The target was a DUF503 domain-containing protein from Bacillota, or possibly one domain of it, and the binder was a nanobody that lay across a helix and the neighbouring strand.

Target sequence: MIVGTAKIYLYANWVHSLKEKRMVIKSIIGKAKHRFNISIAEIENQDYHQSIVIGIACVSNSTRMANTVIQNVIEFIEENTEAVVEKVETEIL

Starting nanobody: QVQLVESGGGLVQAEGSLRLSCLVSGDIFSNYSAGWYRQAPGKQREFVARIFTSGRIKYADSVRGRFTISKDNSKKTLYLQMGSLQPEDTAVYYCRLLVTTIYWGQGTQVTVSS

Numbering is sequential along each chain rather than by an antibody scheme. The target's helix presented Asn67, Ile70, Gln71, Ile74, Glu75, Glu78 and Glu79, followed by a loop carrying Glu82 and a strand including Val84 to Thr90. All structures and binding effects described here came from computation, not experiment. Each mutant was made from the current lead, initially the starting nanobody, and compared with it.

The first mutant combined S33Y, R50K and R96S. The nanobody's Ser33 (CDR1) had rested against target Glu75, while Arg50 (CDR2) and Arg96 (CDR3) formed salt bridges with Glu78. The combination was predicted to impair binding. No reliable pose emerged; disturbing both partners of Glu78 was a plausible cause, as was the added bulk at position 33.

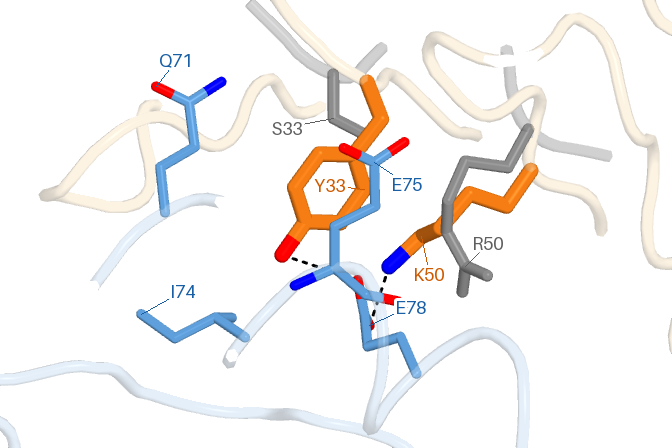
S33Y and R50K near target Glu75 and Glu78, with old side chains in gray, new ones in orange and target residues in blue. Dashes in these pictures mark polar contacts in a single prediction; some don't hold up in repeat predictions, and the text doesn't count them.

R96K altered only the arginine that bridged to Glu78 and hydrogen-bonded to the target's Val85 backbone. This mutant came out behind in the prediction, and its placement was uncertain. Lysine kept the charge, which suggested that arginine's reach and branched hydrogen-bonding group also mattered.

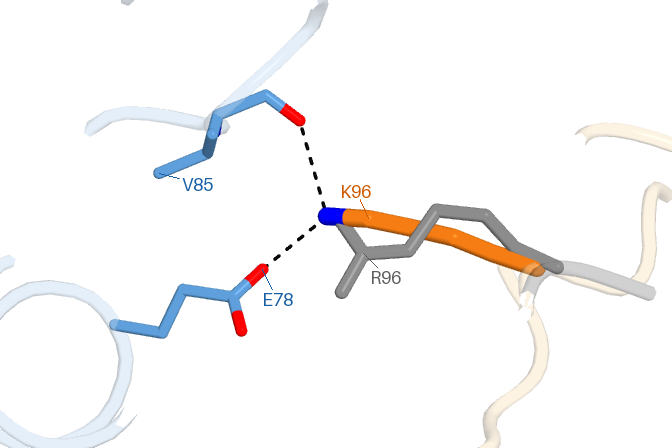
R96K with target Glu78 and Val85.

S33K put a positive charge in place of the small serine touching Glu75. It was predicted to impair binding severely, and no dependable complex formed in the model. Despite the acidic surroundings, there was probably too little room for a long side chain.

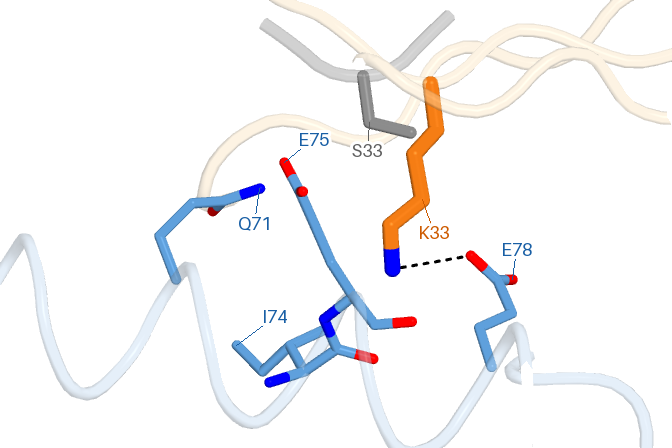
S33K with target Gln71, Ile74, Glu75 and Glu78.

S33R, F52G and T100A were tested together. Besides the Ser33 contact, these involved the nanobody's Phe52, which lay across Glu75, Glu78 and Glu79, and its Thr100, which touched Gln71 and made backbone hydrogen bonds to Gln71 and Thr90. The mutant fell far behind in the prediction and could not be placed reliably. Crowding at position 33 and lost packing at the other positions could each have contributed.

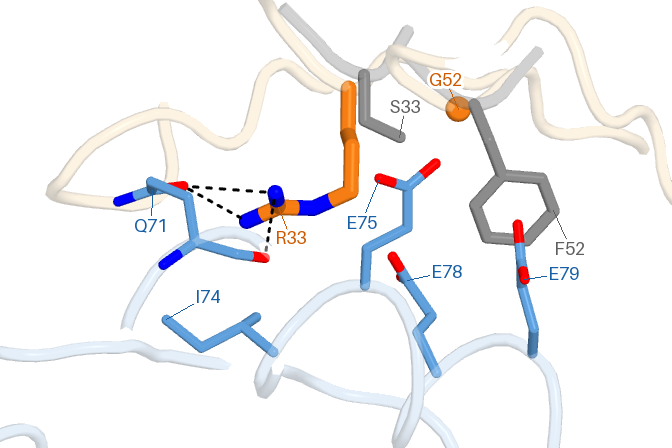
S33R and F52G with target Glu75, Glu78 and Glu79.

T101R replaced a CDR3 threonine that only grazed target Val88. The change was predicted to improve binding and entered the current lead. Arg101 made equally little contact, but its neighbour Thr100 now reached Ile70. The benefit may have been indirect, through a small adjustment of the loop or attraction to the acidic target.

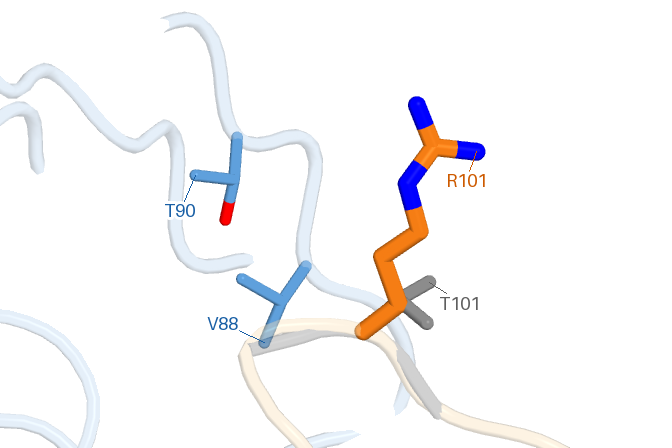
T101R with target Val88 and Thr90.

T53S removed a methyl group from a CDR2 threonine that packed against Glu75 and hydrogen-bonded to it through both side chain and backbone. In the prediction, this mutant came out behind. Serine preserved the hydrogen bonds but not the packing, and framework Gln44 lost contact with target Tyr11. The methyl group seemed useful in this background.

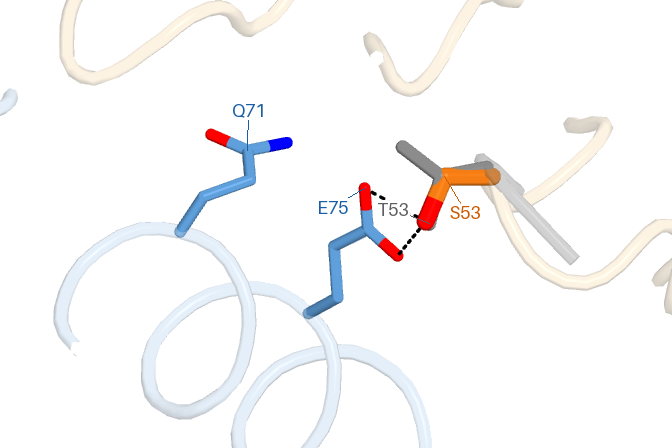
T53S with target Gln71 and Glu75.

T100L enlarged the CDR3 residue that by then touched Asn67, Ile70 and Gln71 and made backbone hydrogen bonds to Gln71 and Thr90. Binding was predicted to improve, and the change was kept. Leucine extended the packing to Thr90, although the backbone bond to that residue was absent in this model. It probably filled the space between helix and strand better than threonine.

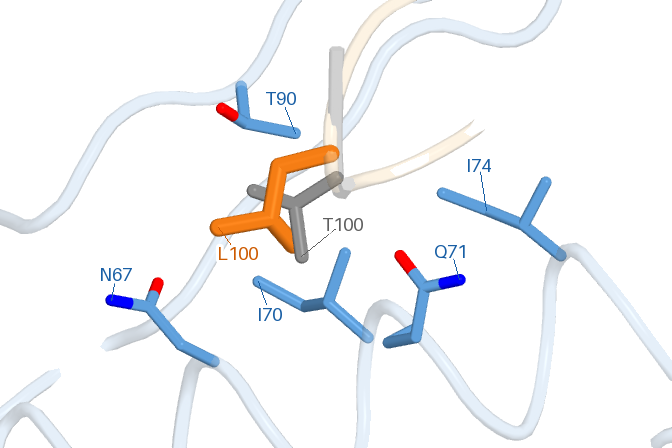
T100L with target Asn67, Ile70, Gln71, Ile74 and Thr90.

S33P introduced a rigid ring where serine met Glu75. The mutant came out far behind in the prediction. Proline still touched Glu75, and the nanobody gained contacts from Tyr32 to Gln71 and from Tyr37 to Glu78 and Val84. The contacts therefore did not explain the result.

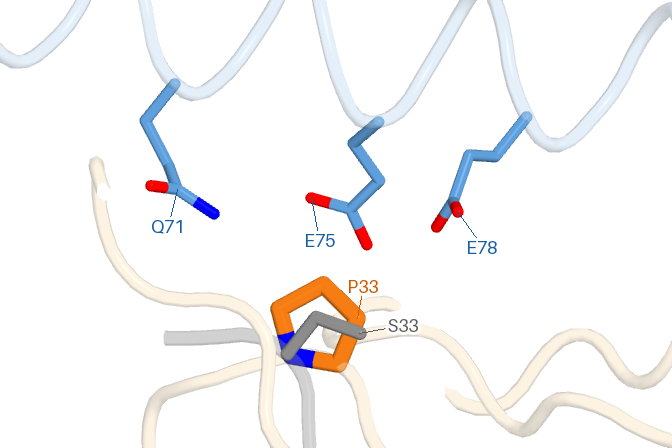
S33P with target Gln71, Glu75 and Glu78.

L98K and I102V both lay in CDR3. Leu98 had packed against target Ile74 and made a backbone hydrogen bond to Gln71, while Ile102 lay along Val85, Glu86 and Lys87. The pair was predicted to impair binding greatly, leaving no credible pose. A charge beside hydrophobic Ile74 was likely to be costly, although the shorter valine may also have contributed.

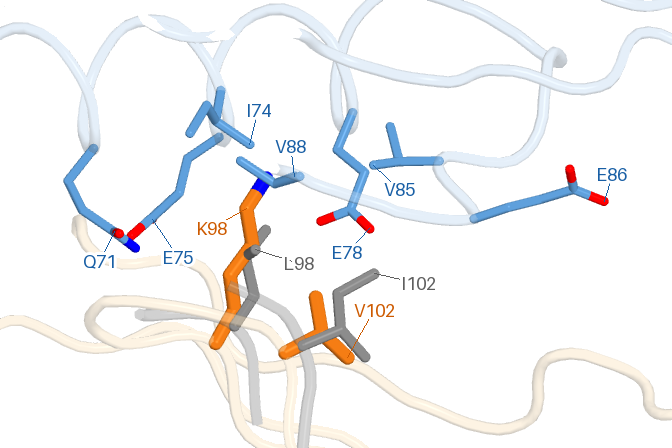
L98K and I102V, overlaid on the earlier design's pose, with target Ile74, Val85 and Glu86.

Y32N, L98G and I102P changed the same CDR3 positions along with a CDR1 tyrosine that lightly brushed Gln71 and Glu75. The prediction placed this mutant far behind. None of the new residues held a stable contact, the nanobody shifted, and Leu100 lost its backbone bond to Gln71. Removing the hydrophobic side chains probably unseated CDR3, and proline may have distorted its backbone.

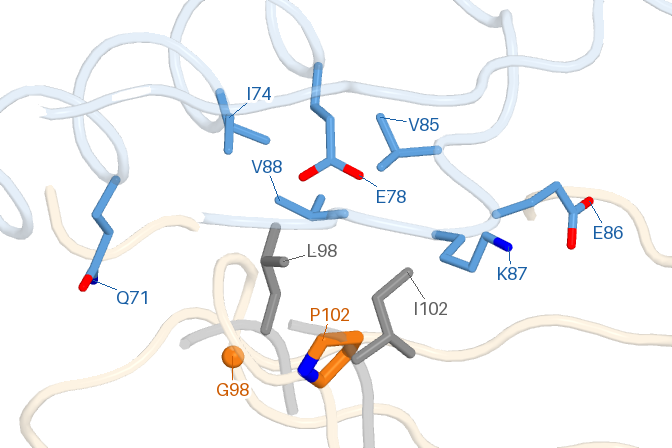
L98G and I102P with target Ile74, Val85, Glu86 and Lys87.

Another mutant joined S33P and T53S, both at residues contacting Glu75, with V99Y, at a CDR3 valine that scarcely reached Gln71. It came out ahead in the prediction, and all three changes were carried forward. Tyr99 and Tyr32 now packed against Gln71, Pro33 touched Glu75, and Ser53 retained only its side-chain hydrogen bond to Glu75. The nanobody's Phe52 exchanged contact with Glu75 for Glu78, and its Ser54 hydrogen-bonded to Glu79. Since S33P and T53S had each been unfavourable alone, Tyr99 was a plausible source of the gain, but the changes may have worked only in combination.

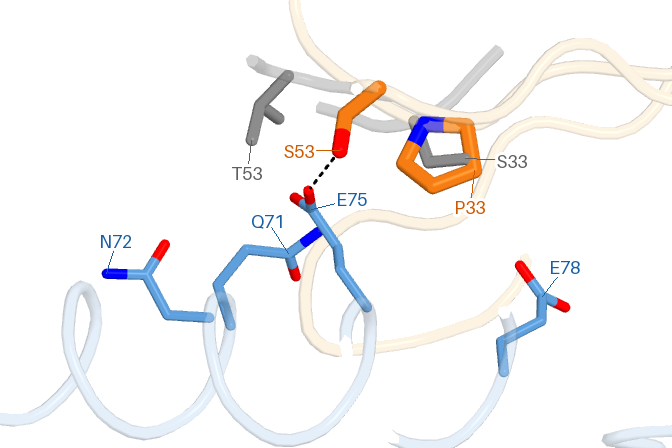
S33P and T53S with target Gln71, Asn72, Glu75 and Glu78.

K58R, L100K and R101Y replaced the CDR2 lysine bridging to Glu82, the leucine between helix and strand, and the arginine grazing Val88. Together they were predicted to impair binding substantially. Arg58 kept the salt bridge, and Tyr101 gained contacts with target Glu89 and the Thr90 backbone. However, Lys100 packed only against Asn67, and Tyr99 no longer packed against Gln71. This lost packing seemed to outweigh the gains, though no single change could be blamed.

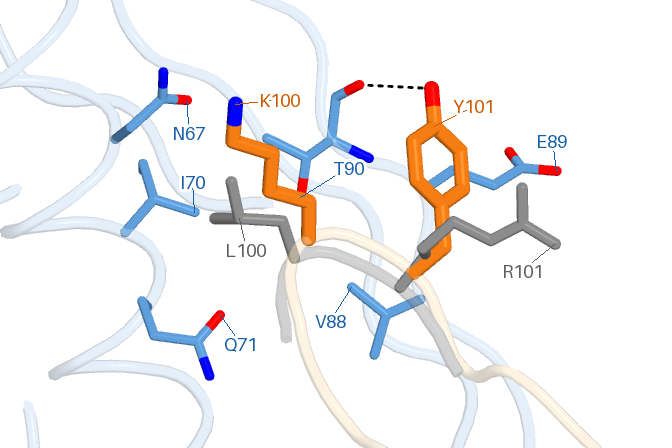
L100K and R101Y with target Asn67, Ile70, Gln71, Glu89 and Thr90.

I28L and I102L exchanged isoleucine for leucine at a CDR1 position with no stable target contact and at the position lying along Val85, Glu86 and Lys87. This mutant was predicted to improve binding and became the current lead. Leu28 stayed clear of the target, while Leu102 touched Glu86, Lys87 and Val88. Leucine's shape may have suited the strand better, but an internal effect of Leu28 could not be excluded.

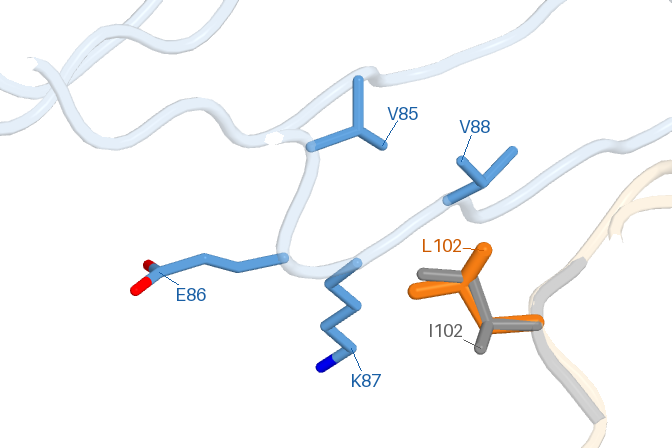
I102L with target Val85, Glu86, Lys87 and Val88.

Y99S removed the aromatic ring lying against Gln71. The mutant came out behind in the prediction. Serine hardly reached Gln71 and Leu100 lost its packing against Thr90, although Ser53 regained a backbone bond to Glu75. This supported the inference that the tyrosine helped seat CDR3 on the helix.

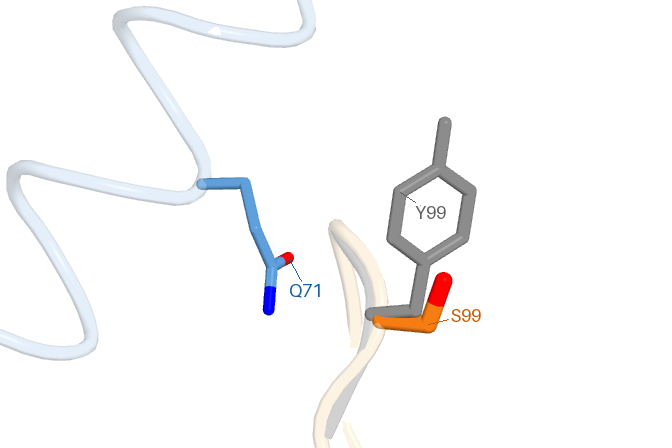
Y99S with target Gln71.

L102K placed a charge where leucine had packed along Glu86, Lys87 and Val88. A large impairment of binding was predicted, with no trustworthy pose. Even with Glu86 nearby, this stretch appeared to require nonpolar packing, and target Lys87 may have repelled the new charge.

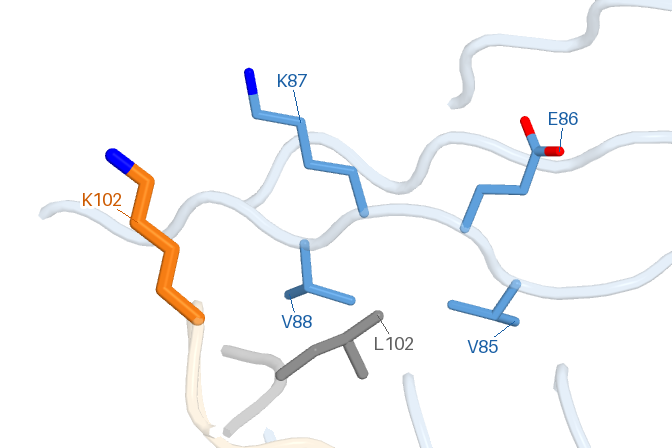
L102K, overlaid on the earlier design's pose, with target Val85, Glu86, Lys87 and Val88.

A34V enlarged a CDR1 alanine that had no lasting contact with the target. It came out ahead in the prediction and was retained. Valine made no such contact either, so the interface offered no explanation; better packing within the nanobody was one possibility.

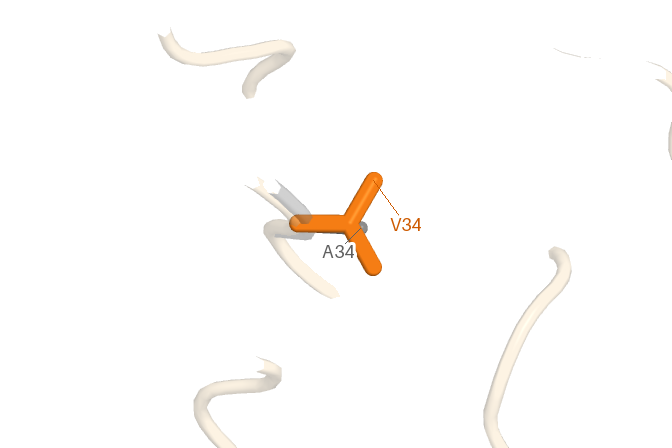
A34V, with no target residue close enough to be drawn.

Y32D, F52W and L100R altered the tyrosine on Gln71, the phenylalanine on Glu79 and the leucine contacting Asn67, Ile70, Gln71 and Thr90. These changes were predicted to impair binding heavily, and the pose could not be established. Aspartate near an acidic helix, a bulkier ring and a charge beside Ile70 were all possible causes.

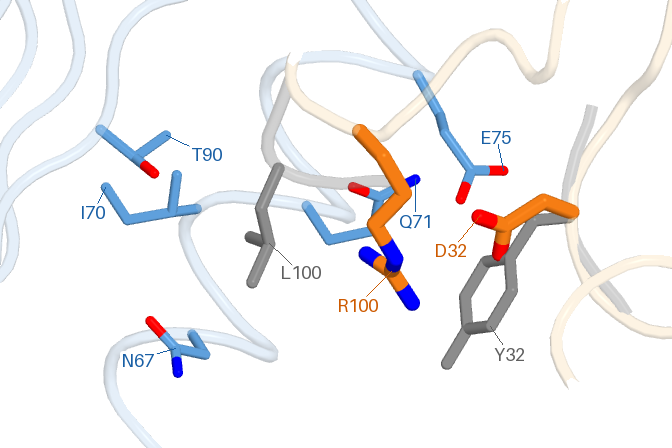
Y32D and L100R, overlaid on the earlier design's pose, with target Ile70, Gln71, Glu75 and Thr90.

Y99V, L100I and L102I put β-branched residues in place of the tyrosine on Gln71 and the leucines reaching Ile70 and Val88, respectively. The mutant finished far behind in the prediction. Val99 made only marginal contact with Gln71, Ile100 kept its packing but lacked the backbone bond to Thr90, and Ile102 no longer reached Val88. New contacts from Arg50 and Phe52 to the helix did not compensate. Side-chain shape thus seemed to matter alongside hydrophobicity, although the individual effects were not separated.

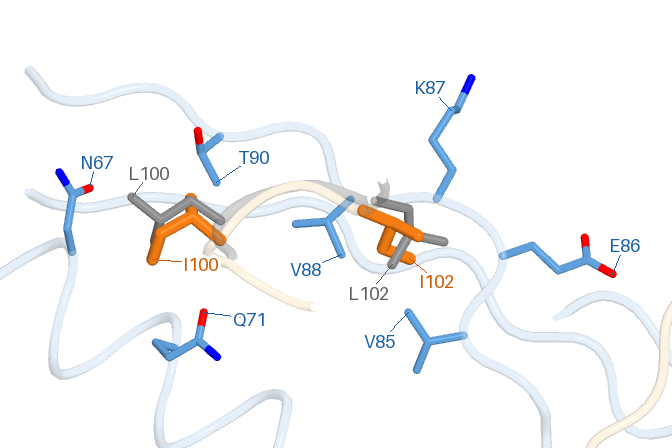
L100I and L102I with target Asn67, Gln71, Val85, Val88 and Thr90.

The best design overall was therefore the lead obtained with A34V, which also carried I28L, S33P, T53S, V99Y, T100L, T101R and I102L. It came out far ahead of the starting nanobody in the prediction, and its interface was modelled with confidence.

Final nanobody: QVQLVESGGGLVQAEGSLRLSCLVSGDLFSNYPVGWYRQAPGKQREFVARIFSSGRIKYADSVRGRFTISKDNSKKTLYLQMGSLQPEDTAVYYCRLLYLRLYWGQGTQVTVSS

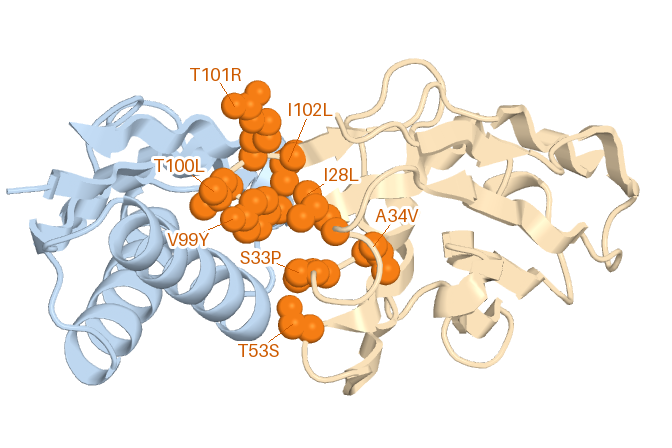
The whole final complex, with the target in pale blue, the nanobody in pale orange and side chains that differ from the start as orange spheres.

On this target, the predictions favoured a hydrophobic CDR3 spanning helix and strand. Leu98 covered Ile74, Leu100 packed among Asn67, Ile70, Gln71 and Thr90, and Leu102 lay along Val85 to Val88. Backbone hydrogen bonds to Gln71 and Thr90 accompanied this packing, with the nanobody's Tyr32 and Tyr99 resting on Gln71. The acidic end of the helix and the following loop were met by Arg50 and Arg96 at Glu78 and by Lys58 at Glu82, with arginine preferred over lysine at position 96. Phe52 covered Glu79, a small hydroxyl residue at position 53 hydrogen-bonded to Glu75, and framework Tyr37 and Gln44 touched Val84 and Tyr11.

The predictions argued against adding positive charge indiscriminately. Although arginine was favoured at the peripheral position 101, every mutant with a charged residue at nanobody position 33, 98, 100 or 102 fell far behind. Position 33 appeared to need a compact side chain, with proline favoured only alongside T53S and V99Y. Shrinking the packing residues of CDR3, or exchanging them together for β-branched ones, was likewise predicted to impair binding.